# Shaping a minibinder against BtuD

One arginine stands out at this site, a positive charge among largely hydrophobic neighbours. It belongs to our target, the cobalamin import ATP-binding protein BtuD from Methanosarcinales.

Here is the target: MLKIRNLKVCYGKREVLRGVNLDVEEGELLGIIGPNGSGKTTLIRAITGVIRPEDGRITSRGEDLSSWDRKTIARHIAVVPQSVSIDFEFTIEEIVLMGRTPHLNGRENPEDYEIVRNSMRETETMHLKDRLITELSGGEIQRVIIARALAQEPEILLLDEPTSHLDIRGQVEVLHLIKKLVKNRITALAVIHDLNLAAAYCDKIALLYNGQIMAHGRPESVLTRENIQEAFKITVTVEKNKTNNTPIILPEVIKN

And here is our starting binder, 64 residues long: MRVFGKFTRRIWERIKKFVEKHYDDFVKFFEENHISEPDEDDVESIADFLFDNANDYFFIAASR

Predicted structure:
């Protein structure tokens, strides 16, 4: 589905991505983990065309994304951003309809409203359509932002820390929603900070460190004591979840 | 030449208002990322650009 080869991204002379190689398979939920400053948000921005890479190649179904304008990218790839400051003058329906604009020449059609309604149904936000964003909980807001992204009708969903600033109930509800969307028809790449949530929900994980992929594969092969020590500079115990055999990451007890 | 419906005109107007409120943040973002398509001196040019690019460009300055 998505293939990234030798991707290099610089801000001026500062090299942030230093040759990233990564594959995302169709219908896969791939988690991106790594310490702050490893390049995770930069990777999202390069895939969406916001940042032009210094070198390398990004292809989707064999087509090089460098040949696409941003409107074309937006028809195939949708982003759920790290944080959102939303003008309180927008209703939920208006926010979700913004996902249709890459498909329009300005004027909306009846088909756009049907797509918006379907996106709101998939995210369980239909009952909120006439509400203002300021009236919603953090979890409801996150579902609405996902609905807006789905209204683009993407093949690929990119989520930048979709559970940040949510309590544990909200984190679980959002991750369940994302996993349901992937199970049904979407390919997803999600930046996740919580290693245990990444282990529990992602089909595969890529560990980004110093602008490169240090490890990529199933959670149990990536989330090892050694990899976590090298990337995060902490010592952990890695155990098995008895119900599904995914890894559980436990910080070591602080000594006297 | 763009012909808006009632709903999309309302969205475009709200994007324009958001850009006016956060103008310096958008210009800084465009310069940092070498985005030259919109005329940075023209709020309507920025609003047109953001309307066509549904990914979260119009939220970017606010998330900074």
């Amino acid at each position: 589905m998505l293939k990234i080869r030798n991707l290099k991204v610089c801000y001026g002379k500062r090299e942030v991505l230093r040759g990233v190689n990564l594959d995302v398979e169709e219908g896969e939920l791939l988690g991106i983990i790594g310490p702050n400053g490893s390049g995770k948000t930069t990777l999202i921005r390069a895939i969406t065309g916001v940042i032009r890479p210094e070198d390398g190649r990004i292809t989707s179904r064999g087509e090089d994304l460098s040949s696409w304008d941003r409107k074309t990218i937006a028809r195939h790839i949708a982003v759920v951003p790290q944080s959102v400051s939303i003008d309180f003058e927008f209703t939920i329906e208006e926010i979700v309809l913004m996902g249709r604009t890459p498909h329009l020449n300005g004027r909306e059609n009846p088909e756009d409203y049907e797509i918006v309604r379907n996106s709101m149904r998939e995210t369980e936000t239909m009952h909120l359509k006439d509400r203002l964003i300021t009236e919603l909980s953090g979890g409801e807001i996150q579902r609405v932002i996902i609905a807006r992204a789905l209204a683009q009708e993407p093949e690929i969903l990119l989520l930048d820390e979709p559970t940040s600033h949510l309590d544990i109930r909200g984190q679980v509800e959002v991750l369940h929603l994302i996993k349901k969307l992937v199970k049904n028809r979407i390919t997803a790449l999600a930046v996740i900070h919580d290693l245990n949530l990444a282990a529990a929900y992602c089909d595969k994980i890529a560990l980004l460190y110093n602008g490169q992929i240090m490890a990529h594969g199933r959670p149990e092969s990536v989330l090892t004591r050694e990899n976590i020590q090298e990337a995060f500079k902490i010592t952990v115990t890695v155990e098995k979840n008895k119900t599904n055999n995914t890894p559980i990451i436990l910080p070591e007890v602080i000594k006297n | 030449m763009r012909v808006f419906g009632k709903f999309t005109r309302r969205i475009w107007e709200r994007i324009k208002k958001f850009v006016e409120k956060h103008y310096d943040d958008f210009v800084k973002f465009f310069e940092e990322n070498h985005i030259s398509e919109p005329d940075e001196d023209d709020v309507e040019s920025i609003a047109d650009f953001l309307f066509d690019n549904a990914n979260d460009y119009f939220f970017i300055a606010a998330s900074r």

Every structure and binding effect here comes from computation, with nothing measured at the bench. We compare each candidate with its parent, the best design so far.

## Y57Q

We begin on the binder's third helix, where Y57 has no steady partner. The predicted outcome for Y57Q, against the parent, is a large gain.

The pose shifts, and the glutamine hydrogen-bonds to target R45 and D160 while resting against V50. In this pose, a flexible amide apparently finds polar partners that the ring misses. We carry it forward.

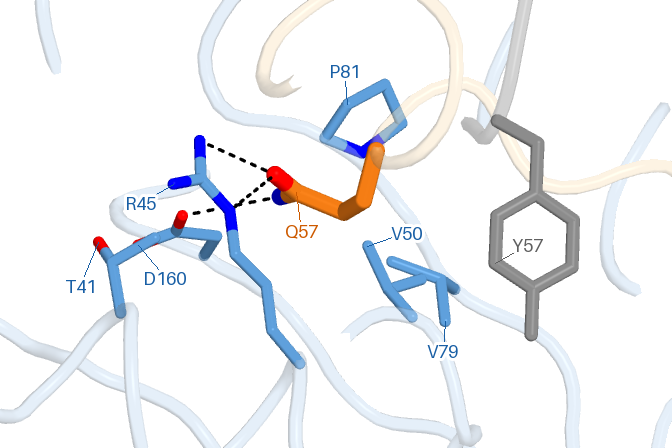
Y57Q near target R45, V50 and D160, with the old binder laid onto the new pose, the old side chain gray, the new orange and target residues blue. Throughout, dashed lines are the polar contacts of just the one model drawn; the description keeps to bonds found in a majority of the models.

## F7K, I35D and R64I

Binder F7, in the first helix, lies against target F90, E94 and L97. In the binder's loops, I35 grazes target V50 and R70, and R64 sits near target R45. Versus the parent, this candidate is predicted to bind far more weakly.

In a shifted pose, K7 pairs with target E93, D35 pairs with target R52, and I64 finds nothing. The new salt bridges may not repay the lost hydrophobic contact.

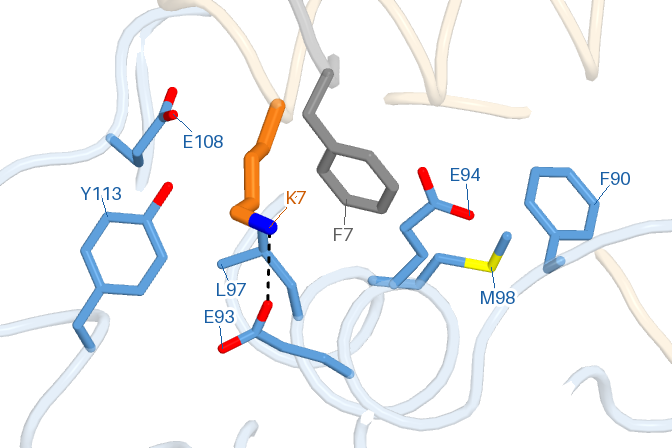
F7K among target F90, E93, L97, E108 and Y113.

## F18R, F51V and D52N

First-helix F18 brushes target S85. On the binder's second helix, F51 leans on target T101 and D52 forms a salt bridge with target K71. With these mutations, the modelled complex seems much more loosely bound.

V51 keeps the backbone hydrogen bond to T101 but loses the packing, N52 gives up the salt bridge, and R18 hardly reaches target D87. Any of these could contribute.

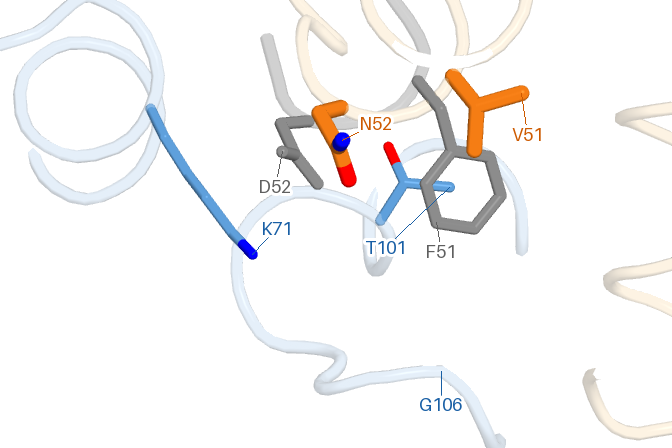
D52N and F51V beside target K71, T101 and G106.

## F7A, F18D and D56I

Binder F7 covers target F90, E94 and L97, and binder F18 skims target S85. Third-helix D56 engages target P81, S85 and our arginine, R148. We would expect this candidate to bind more tightly than the parent.

The pose moves. I56 settles against target V50 and R70, the A7 backbone bonds to target E108, and D18 has no steady contact. The repositioning may be what helps, though no mutation can take sole credit. All three stay.

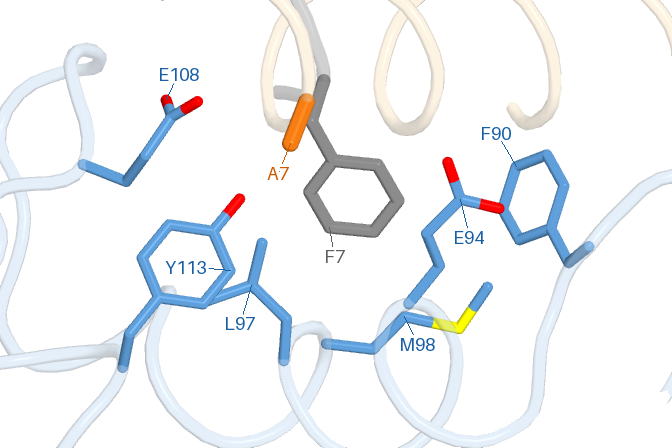
F7A with target F90, E94, L97 and E108.

## G5A, E32R and A62L

Binder loop residue G5 lightly touches target residues 106 to 108, first-helix E32 grazes target Y11 and I51, and third-helix A62 meets target P81 and S83. Modelled on the target, this candidate is seemingly a much weaker binder.

L62 keeps both neighbours but loses a backbone bond, and R32 approaches the target's positive R14. A5 bonds to target G106, while binder V3 loses its backbone bond to target R107. Repulsion and a disturbed loop are both plausible causes.

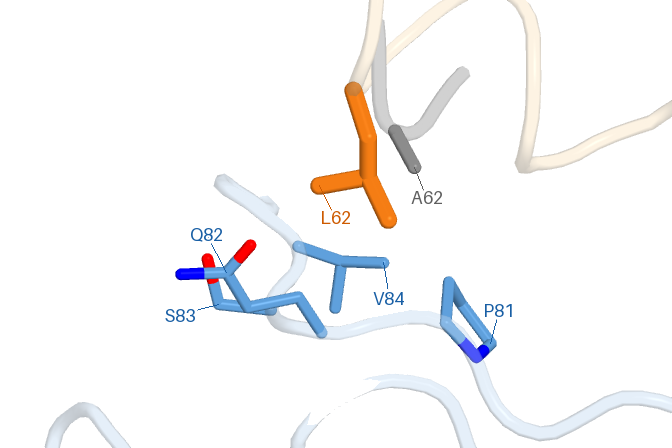
A62L beside target P81, Q82, S83 and V84.

## V3W, G5H and T8Y

These positions face one target loop. Binder V3 pairs with the backbone of target R107, G5 lies alongside, and first-helix T8 hydrogen-bonds to target G106 and E108. The computed outcome, relative to the parent, is a large loss.

W3 and H5 still contact that loop, and Y8 reaches target L97, T101 and D112, but the threonine's hydrogen bonds are gone. Bulk may spoil a close fit here.

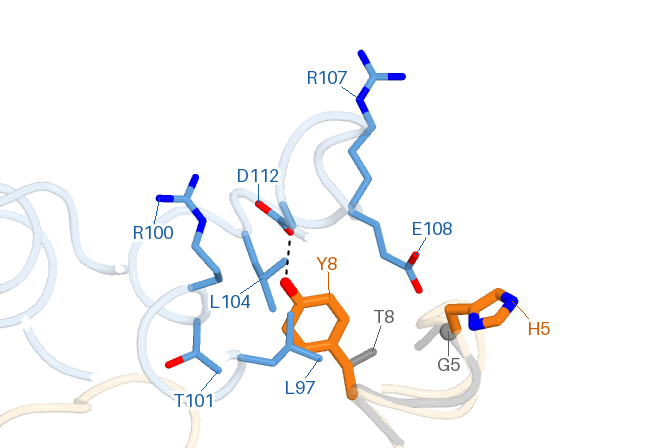
T8Y and G5H with target L97, T101, L104, E108 and D112.

## F4S, R10H and I56Y

Binder loop residue F4 rests on target G106, first-helix R10 engages target E89, F90 and E94, and I56 lies against target V50 and R70. This candidate is predicted to be far weaker than the parent.

S4 makes a backbone bond to G106 and Y56 adds bonds to target G49 and R70, but H10 scarcely reaches the target. Losing the salt bridge to E94 may outweigh those additions.

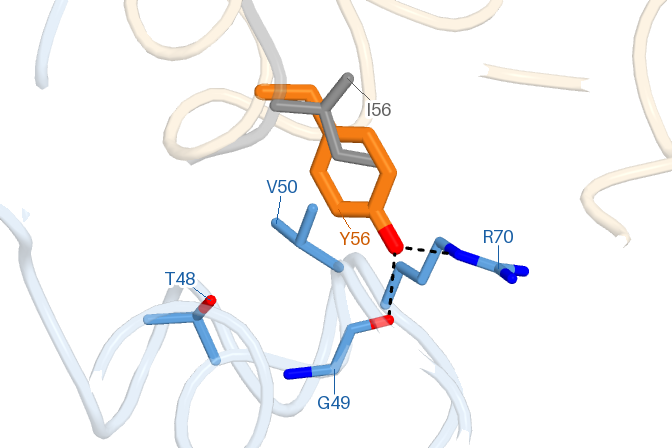
I56Y near target T48, G49, V50 and R70.

## F4N, I35L and R64T

Now take three binder loop positions: F4 on target G106, I35 brushing target V50 and R70, and R64 brushing target S85. With these mutations, the modelled complex seems about as tightly bound.

N4 hydrogen-bonds to target G106 and R107, perhaps making up for the ring. L35 remains peripheral, and T64 has no steady partner. We keep the parent.

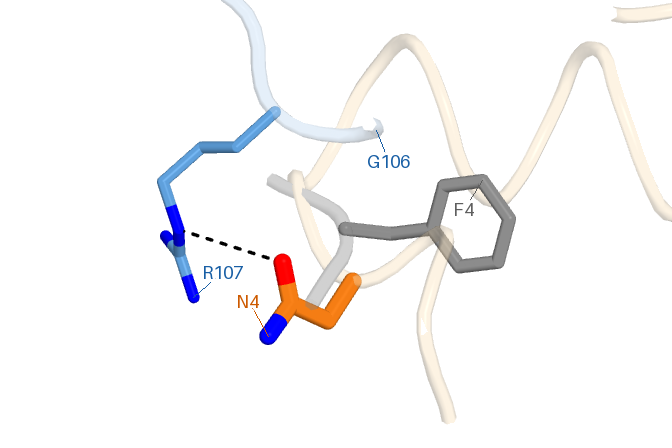
F4N beside target G106 and R107.

## F4Y, N33L and I56R

Binder F4 sits on target G106, first-helix N33 bonds to target R45 and touches V50, and binder I56 covers target V50 and R70. We would expect much weaker binding than the parent's.

The pose shifts. Y4 still meets G106, but L33 moves to target I51 without the hydrogen bond, and R56 only grazes target R148. A positive side chain is probably a poor match for this arginine-rich surface.

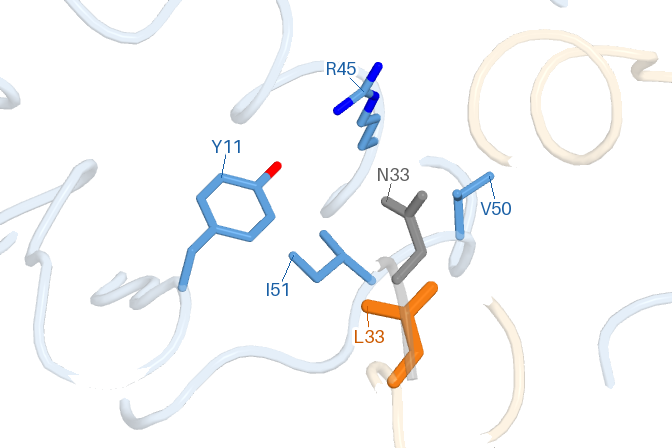
N33L among target Y11, R45, V50 and I51.

## E37D and N53L

In the binder's loops, E37 forms salt bridges with target R52 and R70, while N53 skims target R70 and K71. In the modelled complex, this candidate appears to be a weaker binder.

L53 now rests against R70, but D37 holds only the R70 bridge. The shorter acid may be unable to span both arginines.

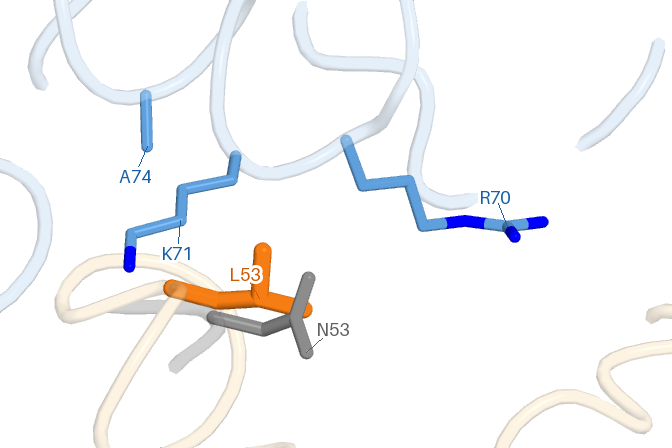
N53L near target R70, K71 and A74.

## R14K, H34G and E40K

The binder's first-helix R14 pairs with target D87 and lies on F90. In the binder's loops, H34 grazes target C10 and E40 has no steady contact. The predicted outcome against the parent is a wash.

K14 keeps F90 but drops the salt bridge, while G34 and K40 stay clear of the target. That bridge seems dispensable here, and the parent stands.

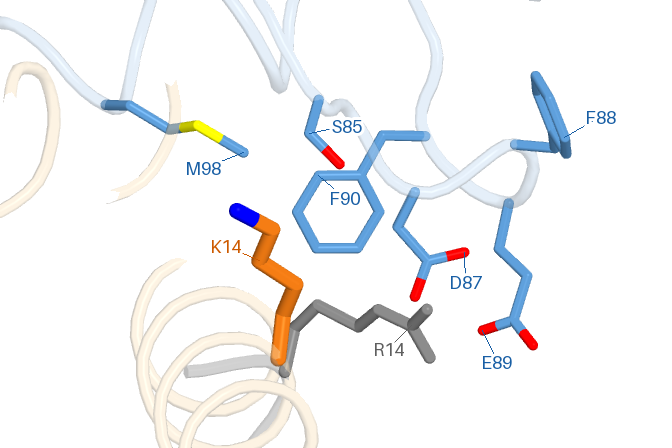
R14K with target D87, F88, E89 and F90.

## A54P and F59M

On the binder's third helix, A54 touches target P102, and F59 spreads across target I44, R45, T48, V50 and V79. Versus the parent, this candidate is predicted to be the stronger binder.

P54 adds target A74, while M59 keeps V50 and V79. Proline often suits a helix's first turn and may steady this one, although the mutations are not tested apart. Both go forward.

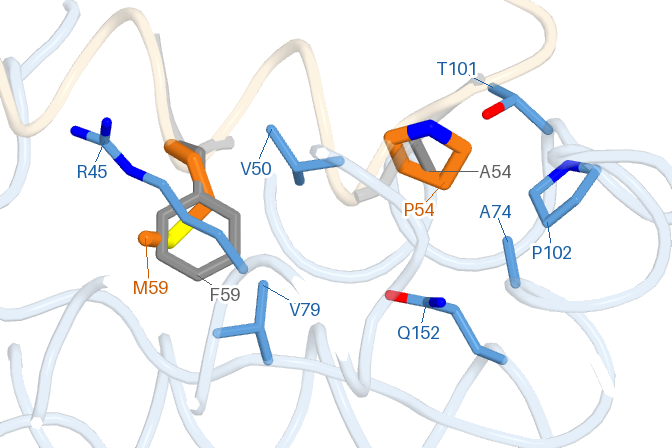
F59M and A54P with target V50, A74, V79 and P102.

## K6H, R14K and Q57Y

First-helix K6 brushes target E108, and binder R14 holds target D87 and F90. Binder Q57 has by now lost its steady contacts. With these mutations, the modelled complex seems more tightly bound.

H6 stays marginal, K14 bonds to the backbone of target E89 and pairs with E94, and Y57 lies on target M98. R14K was part of a neutral candidate earlier, so context probably matters, and the restored tyrosine may suit the pose we now have. We keep all three.

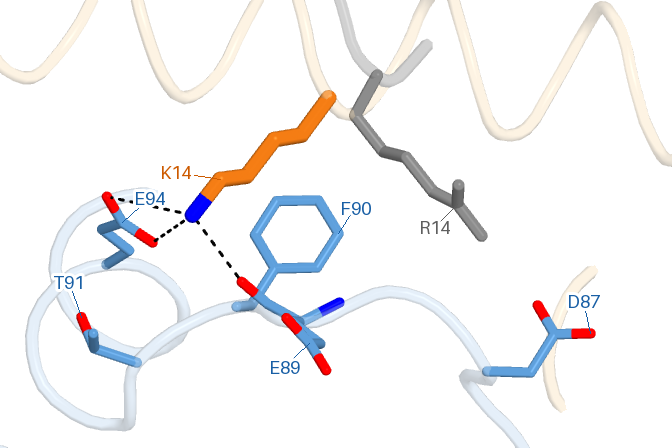
R14K among target D87, E89, F90 and E94.

## D18V, H34W and E37W

Binder D18 touches target F88, close to the negative D87. Binder H34 grazes target R70, with which E37 forms a salt bridge. We would expect this candidate to bind more weakly than the parent.

V18 keeps F88 and removes the like-charge pairing, but neither tryptophan finds a steady partner. Losing the R70 bridge is a likely cost.

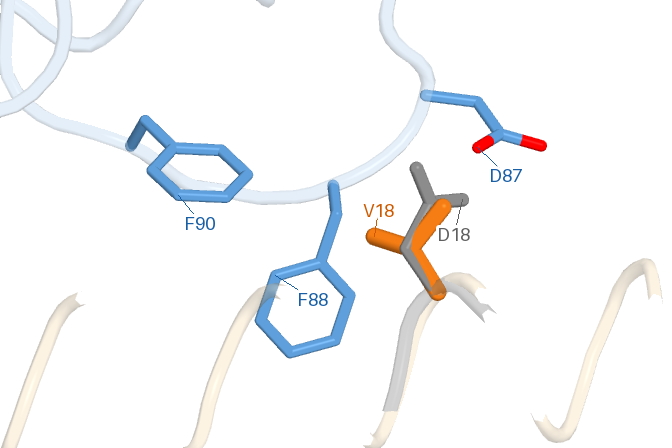
D18V beside target D87, F88 and F90.

## I35D, F58E and M59H

Binder I35 leans on target R70. Third-helix F58 nestles among target P81, I86, I95, M98, I145 and R148, and its neighbour M59 touches target T48, V50 and V79. As modelled, this candidate looks like a far weaker binder.

D35 loses contact, H59 bonds to target R45, and E58 pairs with R148 but abandons the hydrophobic pocket. A salt bridge probably cannot replace that burial.

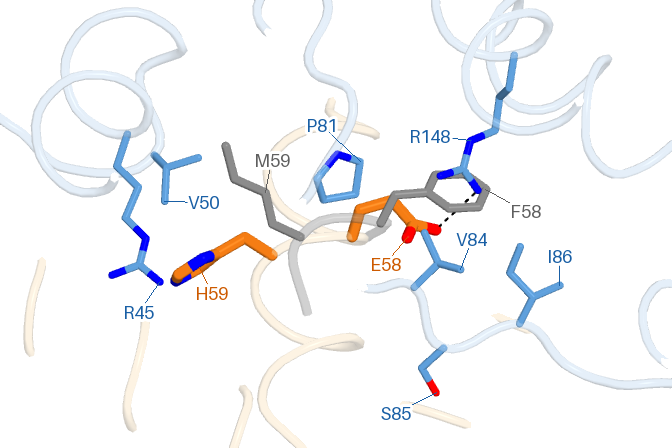
F58E and M59H with target R45, V50, P81, I86 and R148.

## E37D and N55D

Binder E37 pairs with target R70. Third-helix N55 hydrogen-bonds to target Q152 and the backbones of I77 and V79. The computed outcome, compared with the parent, is essentially a draw.

D37 keeps R70, and this parent has no bridge to target R52 to lose. D55 trades the I77 bond for a salt bridge with target R148, apparently an even exchange. The parent stays.

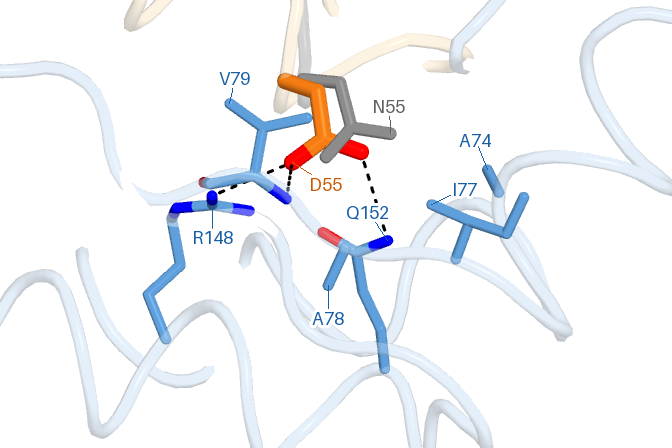
N55D among target I77, V79, R148 and Q152.

## I15L and F58D

First-helix I15 touches target M98, and binder F58 fills the pocket beside target R148. Versus the parent, this candidate is predicted to bind more weakly.

L15 loses its contact, while D58 pairs with R148 and otherwise keeps only target P81. Again, charge appears to be a poor substitute for the ring.

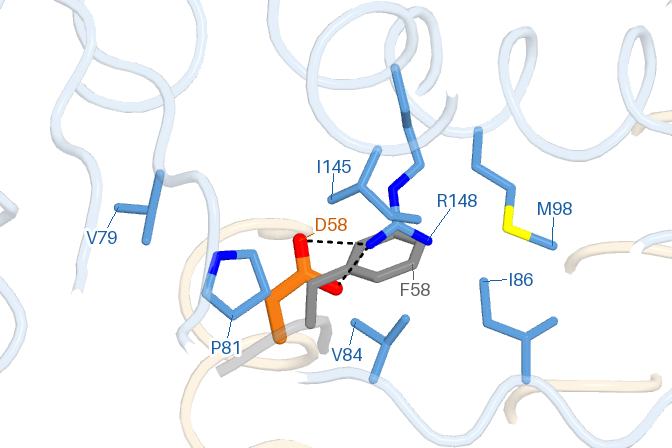
F58D with target P81, I86, M98, I145 and R148.

## What this target wants

Our best design is the K6H, R14K and Q57Y candidate, predicted to bind far better than the start. Altogether it carries K6H, F7A, R14K, F18D, A54P, D56I and F59M, with tyrosine back at 57.

Here is its sequence: MRVFGHATRRIWEKIKKDVEKHYDDFVKFFEENHISEPDEDDVESIADFLFDNPNIYFMIAASR

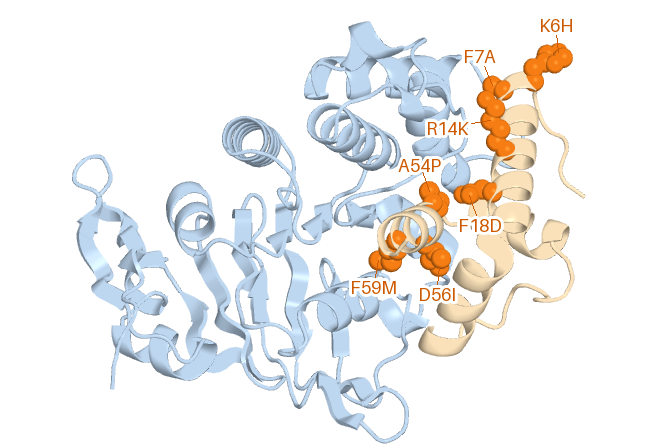
The whole final complex, with the target pale blue, the binder pale orange and side chains that differ from the start as orange spheres.

Since most mutations come in groups, our lessons are inferences. On the binder's third helix, the predictions favor an aromatic F58 in the pocket beside target R148, proline at 54, a hydrogen-bonding amide or acid at 55, and hydrophobic residues at 56 and 59 against target V50. The preference at 57 seems to depend on the pose.

Elsewhere on the binder, they favor small residues at 5, 7 and 8 along the target's 106 to 108 loop, positive residues at 10 and 14 near target E94, and isoleucines at 11 and 15 on target M98. They also favor keeping N33 for target R45, F51 for target T101, and acids at 37 and 52 for target R70 and K71.

They argue against crowding that target loop, putting arginine at 56, or giving up hydrophobic packing for a new salt bridge, even one to the arginine we began with.